A binder for this site on an EthD domain-containing protein faces a mixed chemical problem. The surface is largely helical, and it sets alanines, glycines and larger nonpolar side chains beside charged and polar groups that are costly to take out of water. The binder here is a nanobody, numbered sequentially along its chain, as is the target. Every structure and outcome below is computed by a prediction model, and nothing is measured in the lab.

Target sequence: MTVNATVLYPTEADATFDLDYYLKTHMPLVSKNWSKYGLKSWQVIQYQTAPDGSKPYNIGALLTWESADGLKNALAGEEAATVFGDVPNFSNKSPIFIAGDIVGTS

Starting nanobody: EVQLVESGGGLVQPGRSLTLSCAASGFDVSIYAMGWYRQAPGKQRELVAAINPFFTDYADSVKGRFTISRDNAKNSIYLQMNSLRPEDTALYYCARMKLEDNEWIVKYWGQGTQVTVSS

Structure prediction before any mutation:
Amino acid sequence: MTVNATVLYPTEADATFDLDYYLKTHMPLVSKNWSKYGLKSWQVIQYQTAPDGSKPYNIGALLTWESADGLKNALAGEEAATVFGDVPNFSNKSPIFIAGDIVGTS
Amino acid sequence: EVQLVESGGGLVQPGRSLTLSCAASGFDVSIYAMGWYRQAPGKQRELVAAINPFFTDYADSVKGRFTISRDNAKNSIYLQMNSLRPEDTALYYCARMKLEDNEWIVKYWGQGTQVTVSS
Repeated sequence: MTVNATVLYPTEADATFDLDYYLKTHMPLVSKNWSKYGLKSWQVIQYQTAPDGSKPYNIGALLTWESADGLKNALAGEEAATVFGDVPNFSNKSPIFIAGDIVGTS
Repeated sequence: EVQLVESGGGLVQPGRSLTLSCAASGFDVSIYAMGWYRQAPGKQRELVAAINPFFTDYADSVKGRFTISRDNAKNSIYLQMNSLRPEDTALYYCARMKLEDNEWIVKYWGQGTQVTVSS
């Protein structure tokens, strides 16, 4: 059963985010370290301002995993320190992490 | 150099509480999986509790009684042990570890701290 992990970087007045590094260096690092745990694909989203004028998040990443166990093993695995330790190279804010079962697709 | 130093063990009466501490050096506890193991006399070491930034795990025998926690500013983890029973008597080890194929594998062990629960 496939699962999603979603990583969200907040919009804040003092937030900085290096999108080029994220796409060209960080996400390939993630794939390299986590493919063995069943990471299937990722999508990076640069969010727009919502119709009400708010923009709670600037950048998000949607990661599709083969299984919940694979995600759990990746998050607590040896490589997690490499992946999470890279965050300061592109963001001065800690991300929000959420995950769940993919219960429908088209 | 990775070091894990446990403290807080002692002799306590059944039903009482004890807090174990583990001070880590040589790495950042905020990005690694950590945990507590115990070894009762004549038994194998067994997982008591594990923690990482995203979840915790507990042995069934301690659920509801023990709580693992982390203080990133002090680079430390803790085990709050409530409602202690004689069967909790063991040498308790702090560990840095990883999850692989649904199994916790220990990378570094502390020296251990003795907990004795006796009348």

Each variant is made from the best design so far, the incumbent, and compared with it.

## Variant 1: K to T at position 98

In the starting nanobody, K98 of CDR3 lies against the target's loop residues G77 and E78. With threonine here, predicted affinity increases, and this variant becomes the incumbent. T98 keeps the same partners, while binder I31 gains contact with target F84 and binder E100 comes near the like-charged target E78. A short side chain may fit against this loop more easily than a long, flexible one.

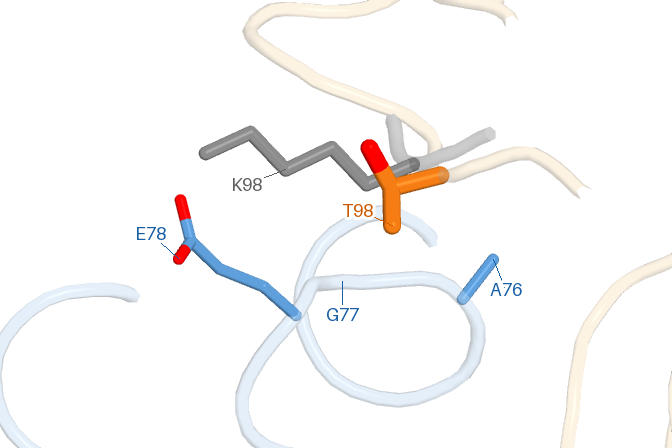
K to T at position 98, with the old side chain in gray, the new one in orange, and target A76, G77 and E78 in blue. Only one of the repeated predictions is pictured each time, with dashes for its possible hydrogen bonds; the text goes by what most predictions agree on, which may be fewer bonds.

## Variant 2: T to S at position 98

Serine removes a methyl group from T98, which rests on target G77 and E78. Predicted binding is essentially unchanged, so threonine stays. S98 touches the same residues, and binder K107 gains a salt bridge to target E78. The methyl group appears dispensable.

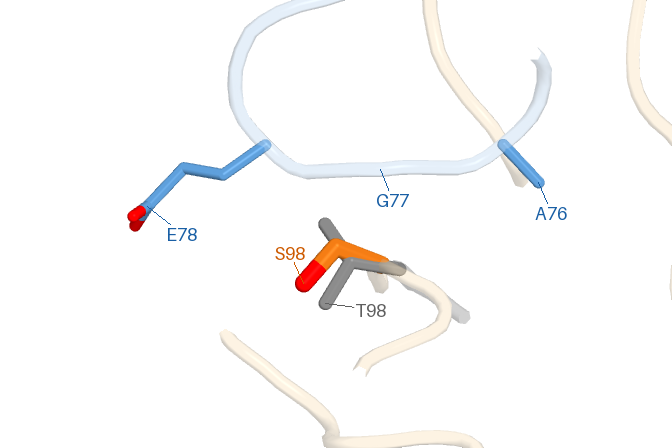
T to S at position 98, beside target A76, G77 and E78.

## Variant 3: I to Q at position 105

I105 in CDR3, which has no consistent contact with the target, becomes polar glutamine. Predicted affinity stays about level, and the incumbent stands. Q105 finds no steady partner either, which probably explains the tolerance.

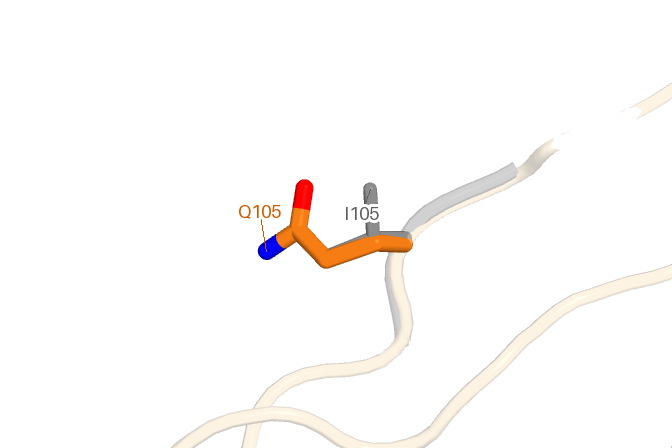
I to Q at position 105, with no target residue near enough to draw.

## Variant 4: W to L at position 104

W104 in CDR3 covers target A76, and leucine offers a smaller nonpolar replacement. The result is a large predicted loss, so tryptophan is retained. The variant cannot be placed reliably on the target, leaving its contacts unknown. Plausibly, the broad indole ring covers the small alanine in a way that leucine cannot.

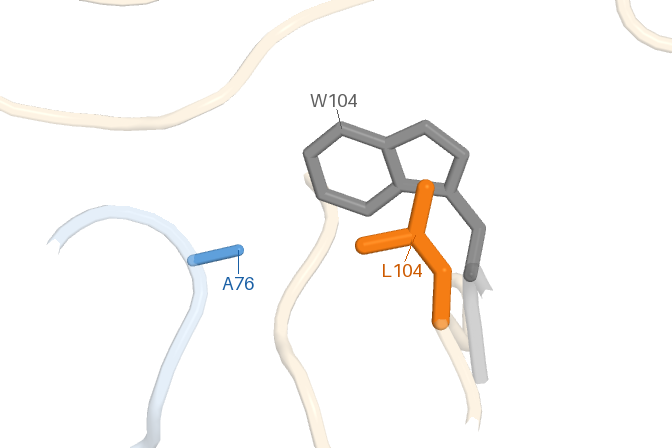
W to L at position 104, with target A76.

## Variant 5: L to D at position 99

Aspartate replaces L99 of CDR3, which contacts target K72, N73 and A76 and shares a main-chain hydrogen bond with A76. Predicted binding is sharply reduced, and the substitution is dropped. No dependable binding geometry emerges. Burying a carboxylate where leucine sat is likely costly, even with a target lysine nearby.

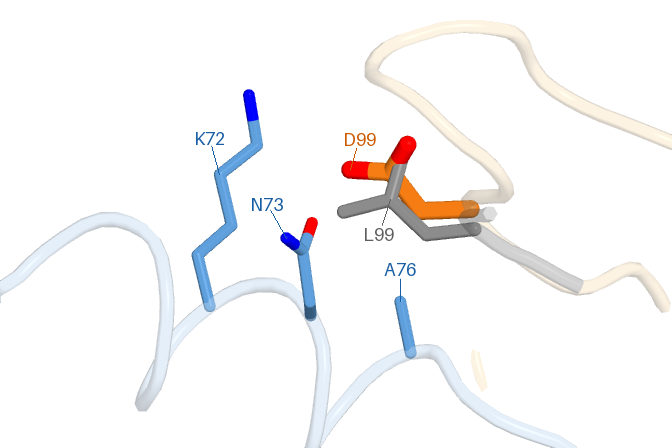
L to D at position 99, with target K72, N73 and A76.

## Variant 6: N to L at position 102

N102 in CDR3 touches target D69, hydrogen bonds to D69 and N73, and has a backbone hydrogen bond to N73. With leucine in its place, the nanobody is predicted to bind more tightly and becomes the incumbent.

L102 lies against target D69 and K72 and keeps the backbone bond. Binder D101 gains a backbone hydrogen bond to target N73, while binder L99 loses its contact there. Nonpolar packing, perhaps along the lysine's hydrocarbon stem, seems worth more here than side-chain hydrogen bonds that water could also supply.

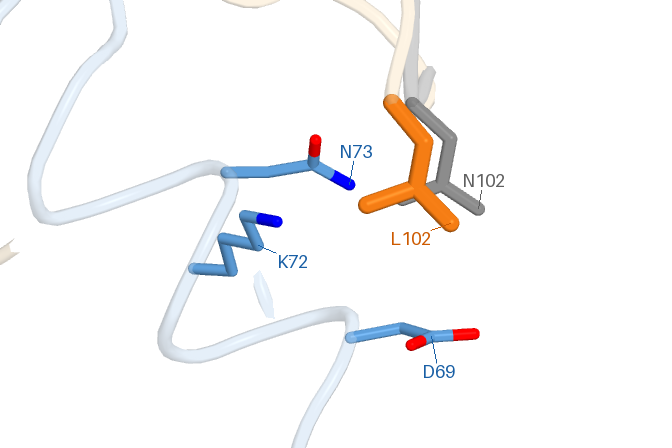
N to L at position 102, with target D69, K72 and N73.

## Variant 7: T to K at position 98

Lysine returns in place of T98, against target G77 and E78, now with L102 present. Predicted affinity decreases, and T98 is kept. This happens although K98 retains the packing and forms a salt bridge with E78, and binder E100 no longer sits near that acid. The contacts alone do not explain the loss, but it agrees with the earlier preference for a short side chain. A salt bridge need not repay the cost of desolvating and immobilizing a lysine.

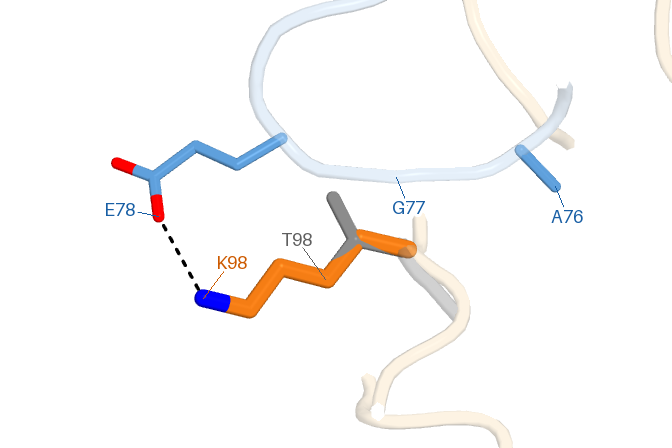
T to K at position 98, beside target A76, G77 and E78.

## Variant 8: F to Y at position 54

Tyrosine adds a hydroxyl to F54 of CDR2, which nestles against target L75, F84 and F97. There is no appreciable change in predicted affinity, and phenylalanine remains. Y54 keeps those partners, suggesting that either ring serves. Elsewhere, binder I31 reaches target G85, binder F55 reaches target L75, and binder N52 hydrogen bonds to the L75 backbone, all without net benefit.

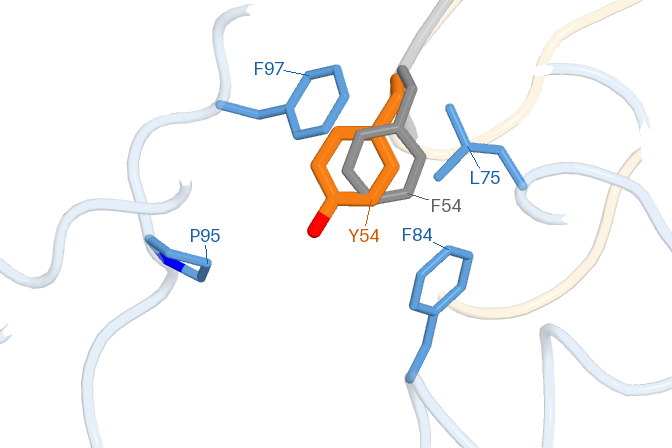
F to Y at position 54, among target L75, F84, P95 and F97.

## Variant 9: I to V at position 31

I31 in CDR1, touching target A81 and F84, is shortened to valine. The variant is predicted to bind about as tightly as the incumbent and is not adopted. V31 reaches the same residues, so the extra carbon apparently adds little.

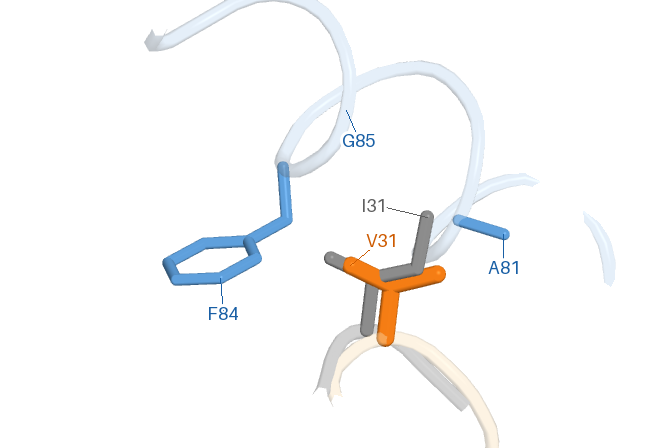
I to V at position 31, with target A81, F84 and G85.

## Variant 10: L to S at position 99

Small, polar serine replaces L99, which now contacts target K72 and A76 and keeps its main-chain bond to A76. Predicted affinity is far lower, so leucine stays. The model settles on no trustworthy arrangement of the pair. Since serine is neutral, lost nonpolar bulk may be a problem it shares with aspartate.

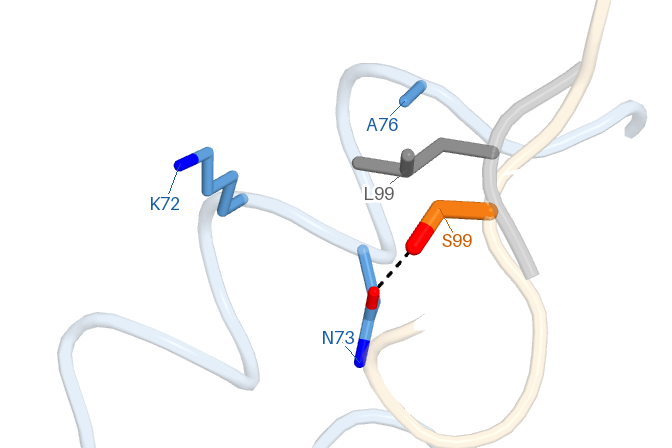
L to S at position 99, with target K72, N73 and A76.

## Variant 11: Y to P at position 32

Y32 of CDR1 leans on target A81 and is exchanged for proline. Predicted affinity decreases steeply, and the incumbent holds. P32 has no stable target contact, and neighboring I31 loses its contact with target F84. Removing the aromatic ring may be responsible, and proline's constrained backbone could also reshape the loop.

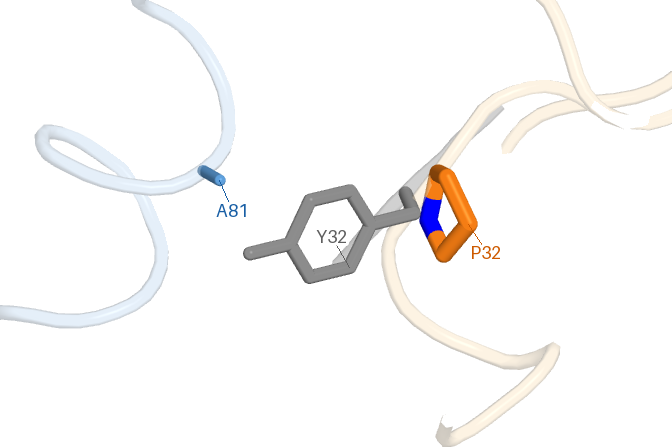
Y to P at position 32, with target A81.

## Variant 12: L to R at position 99

Arginine puts a long, positive side chain where L99 meets target K72 and A76. A large predicted loss follows, and leucine is again kept. The binding geometry is too uncertain to read contacts from. Size alone seems insufficient here, and a positive charge near K72 may add a penalty.

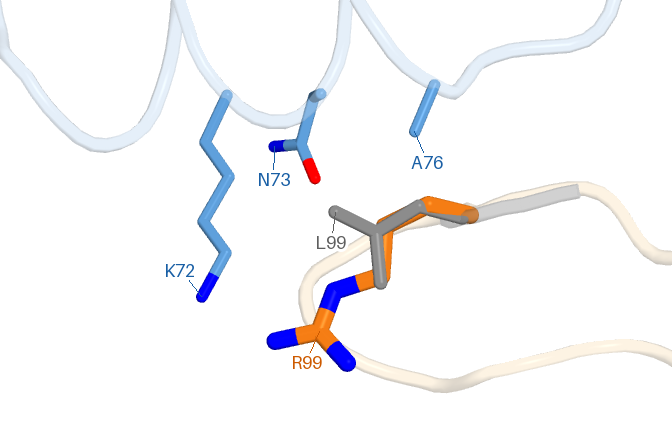
L to R at position 99, with the variant laid onto the earlier design's pose beside target K72, N73 and A76.

## Variant 13: Y to M at position 32

Flexible, nonpolar methionine takes the place of Y32 against target A81. The nanobody is predicted to bind much more weakly, so tyrosine remains. M32 still touches A81, and the contacts therefore do not explain the drop. Together with the proline result, it suggests a need for something particular to tyrosine, perhaps its flat, rigid ring.

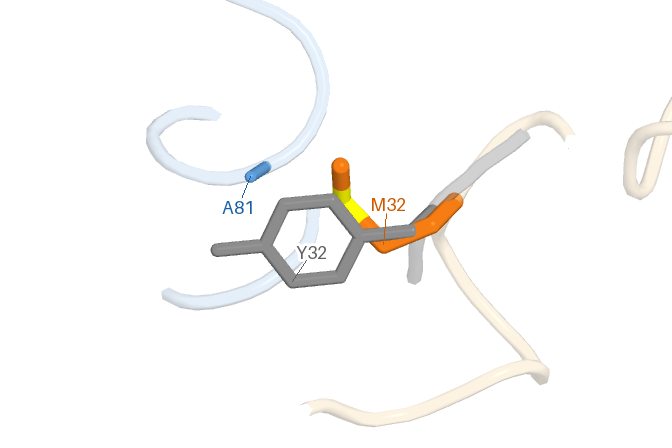
Y to M at position 32, with target A81.

## Variant 14: N to A at position 52

N52 in CDR2 only grazes target L75 and A76, and alanine trims away its amide. Predicted binding is improved, making this the new incumbent. A52 merely brushes A76, but binder I31 now contacts target G85 and binder F55 contacts target L75. Removing a polar group beside a nonpolar patch may let the surfaces settle together. Those same contacts appear without a gain in variant 8, so they are unlikely to be the whole explanation.

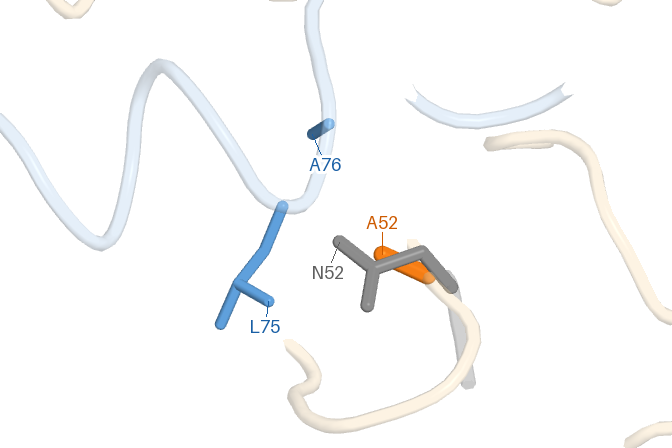
N to A at position 52, with target L75 and A76.

## Variant 15: D to E at position 57

Glutamate lengthens D57 of CDR2, the salt-bridge partner of target K72. Predicted binding is effectively unchanged, and aspartate is retained. E57 makes the same bridge, probably because the flexible lysine can accommodate either length.

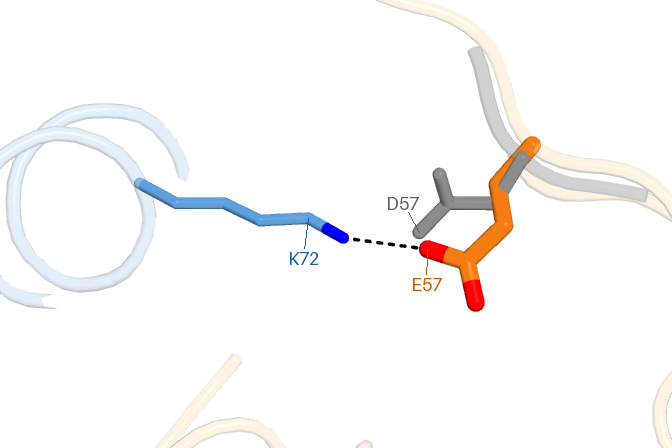
D to E at position 57, with target K72.

## Variant 16: D to E at position 101

D101 in CDR3, with its backbone hydrogen bond to target N73, becomes glutamate. The substitution is about neutral for predicted affinity and is not carried forward. E101 only skims N73, which suggests that the hydrogen bond contributes little.

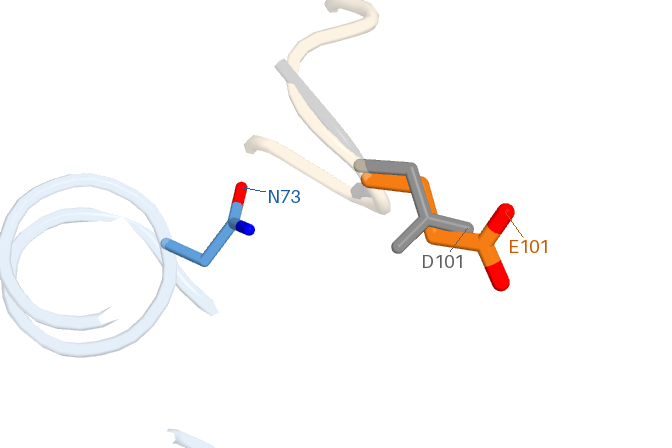
D to E at position 101, with target N73.

## Variant 17: L to V at position 99

Valine offers a shorter nonpolar side chain where L99 lies against target K72 and A76. Predicted affinity is lower, though less drastically than with the polar and charged replacements, and leucine stays. V99 keeps the packing and main-chain bond with A76 but touches target N73 instead of K72, and binder D101 loses its bond to N73. Nonpolar character seems to preserve the binding geometry, while leucine's reach gives the better fit.

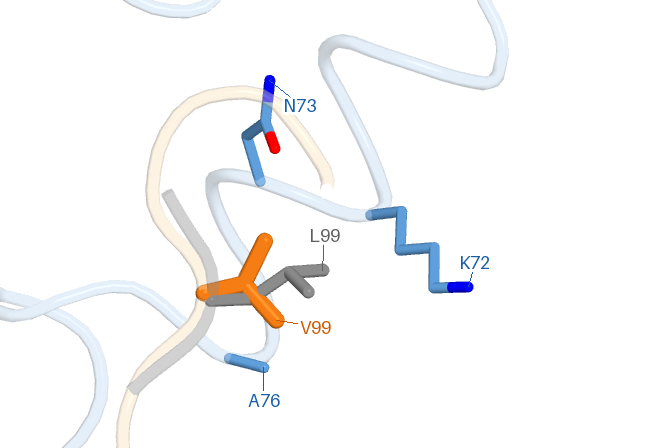
L to V at position 99, with target K72, N73 and A76.

## What this target wants from a binder

The best design combines K to T at position 98, N to L at position 102 and N to A at position 52. Its predicted affinity is far higher than that of the start, and its interface is modelled with confidence.

Final nanobody: EVQLVESGGGLVQPGRSLTLSCAASGFDVSIYAMGWYRQAPGKQRELVAAIAPFFTDYADSVKGRFTISRDNAKNSIYLQMNSLRPEDTALYYCARMTLEDLEWIVKYWGQGTQVTVSS

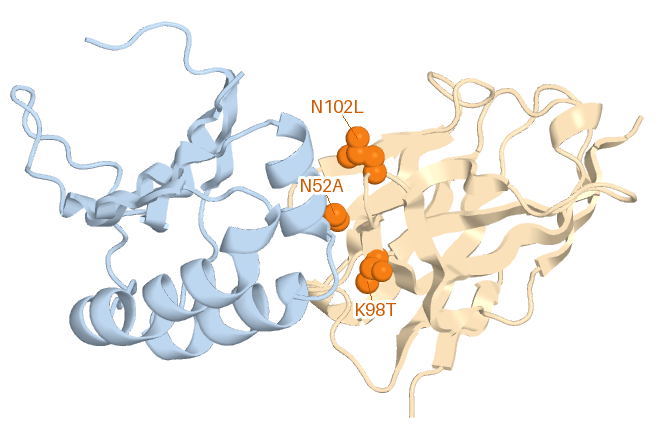
The whole final complex, with the target in pale blue, the binder in pale orange, and side chains that differ from the start as orange spheres.

The predictions favor nonpolar cover over the target's helical surface. On the binder, the most sensitive positions tested are L99, against target K72 and A76, W104 over A76, and Y32 on A81. Leucine is preferred to asparagine at binder position 102, beside target D69 and K72. Position 54 accepts F or Y against target L75, F84 and F97, and position 31 accepts I or V. Binder F55 also packs into the interface, though no variant tests it.

Small side chains are favored at two binder positions: alanine at 52, and threonine or serine at 98. Either acid serves at 57, opposite target K72, and at 101, while 105 tolerates glutamine.

The predictions argue against polar, charged or shorter residues at binder position 99, leucine at 104, and proline or methionine at 32. They also disfavor lysine at 98, even when it forms a salt bridge with target E78.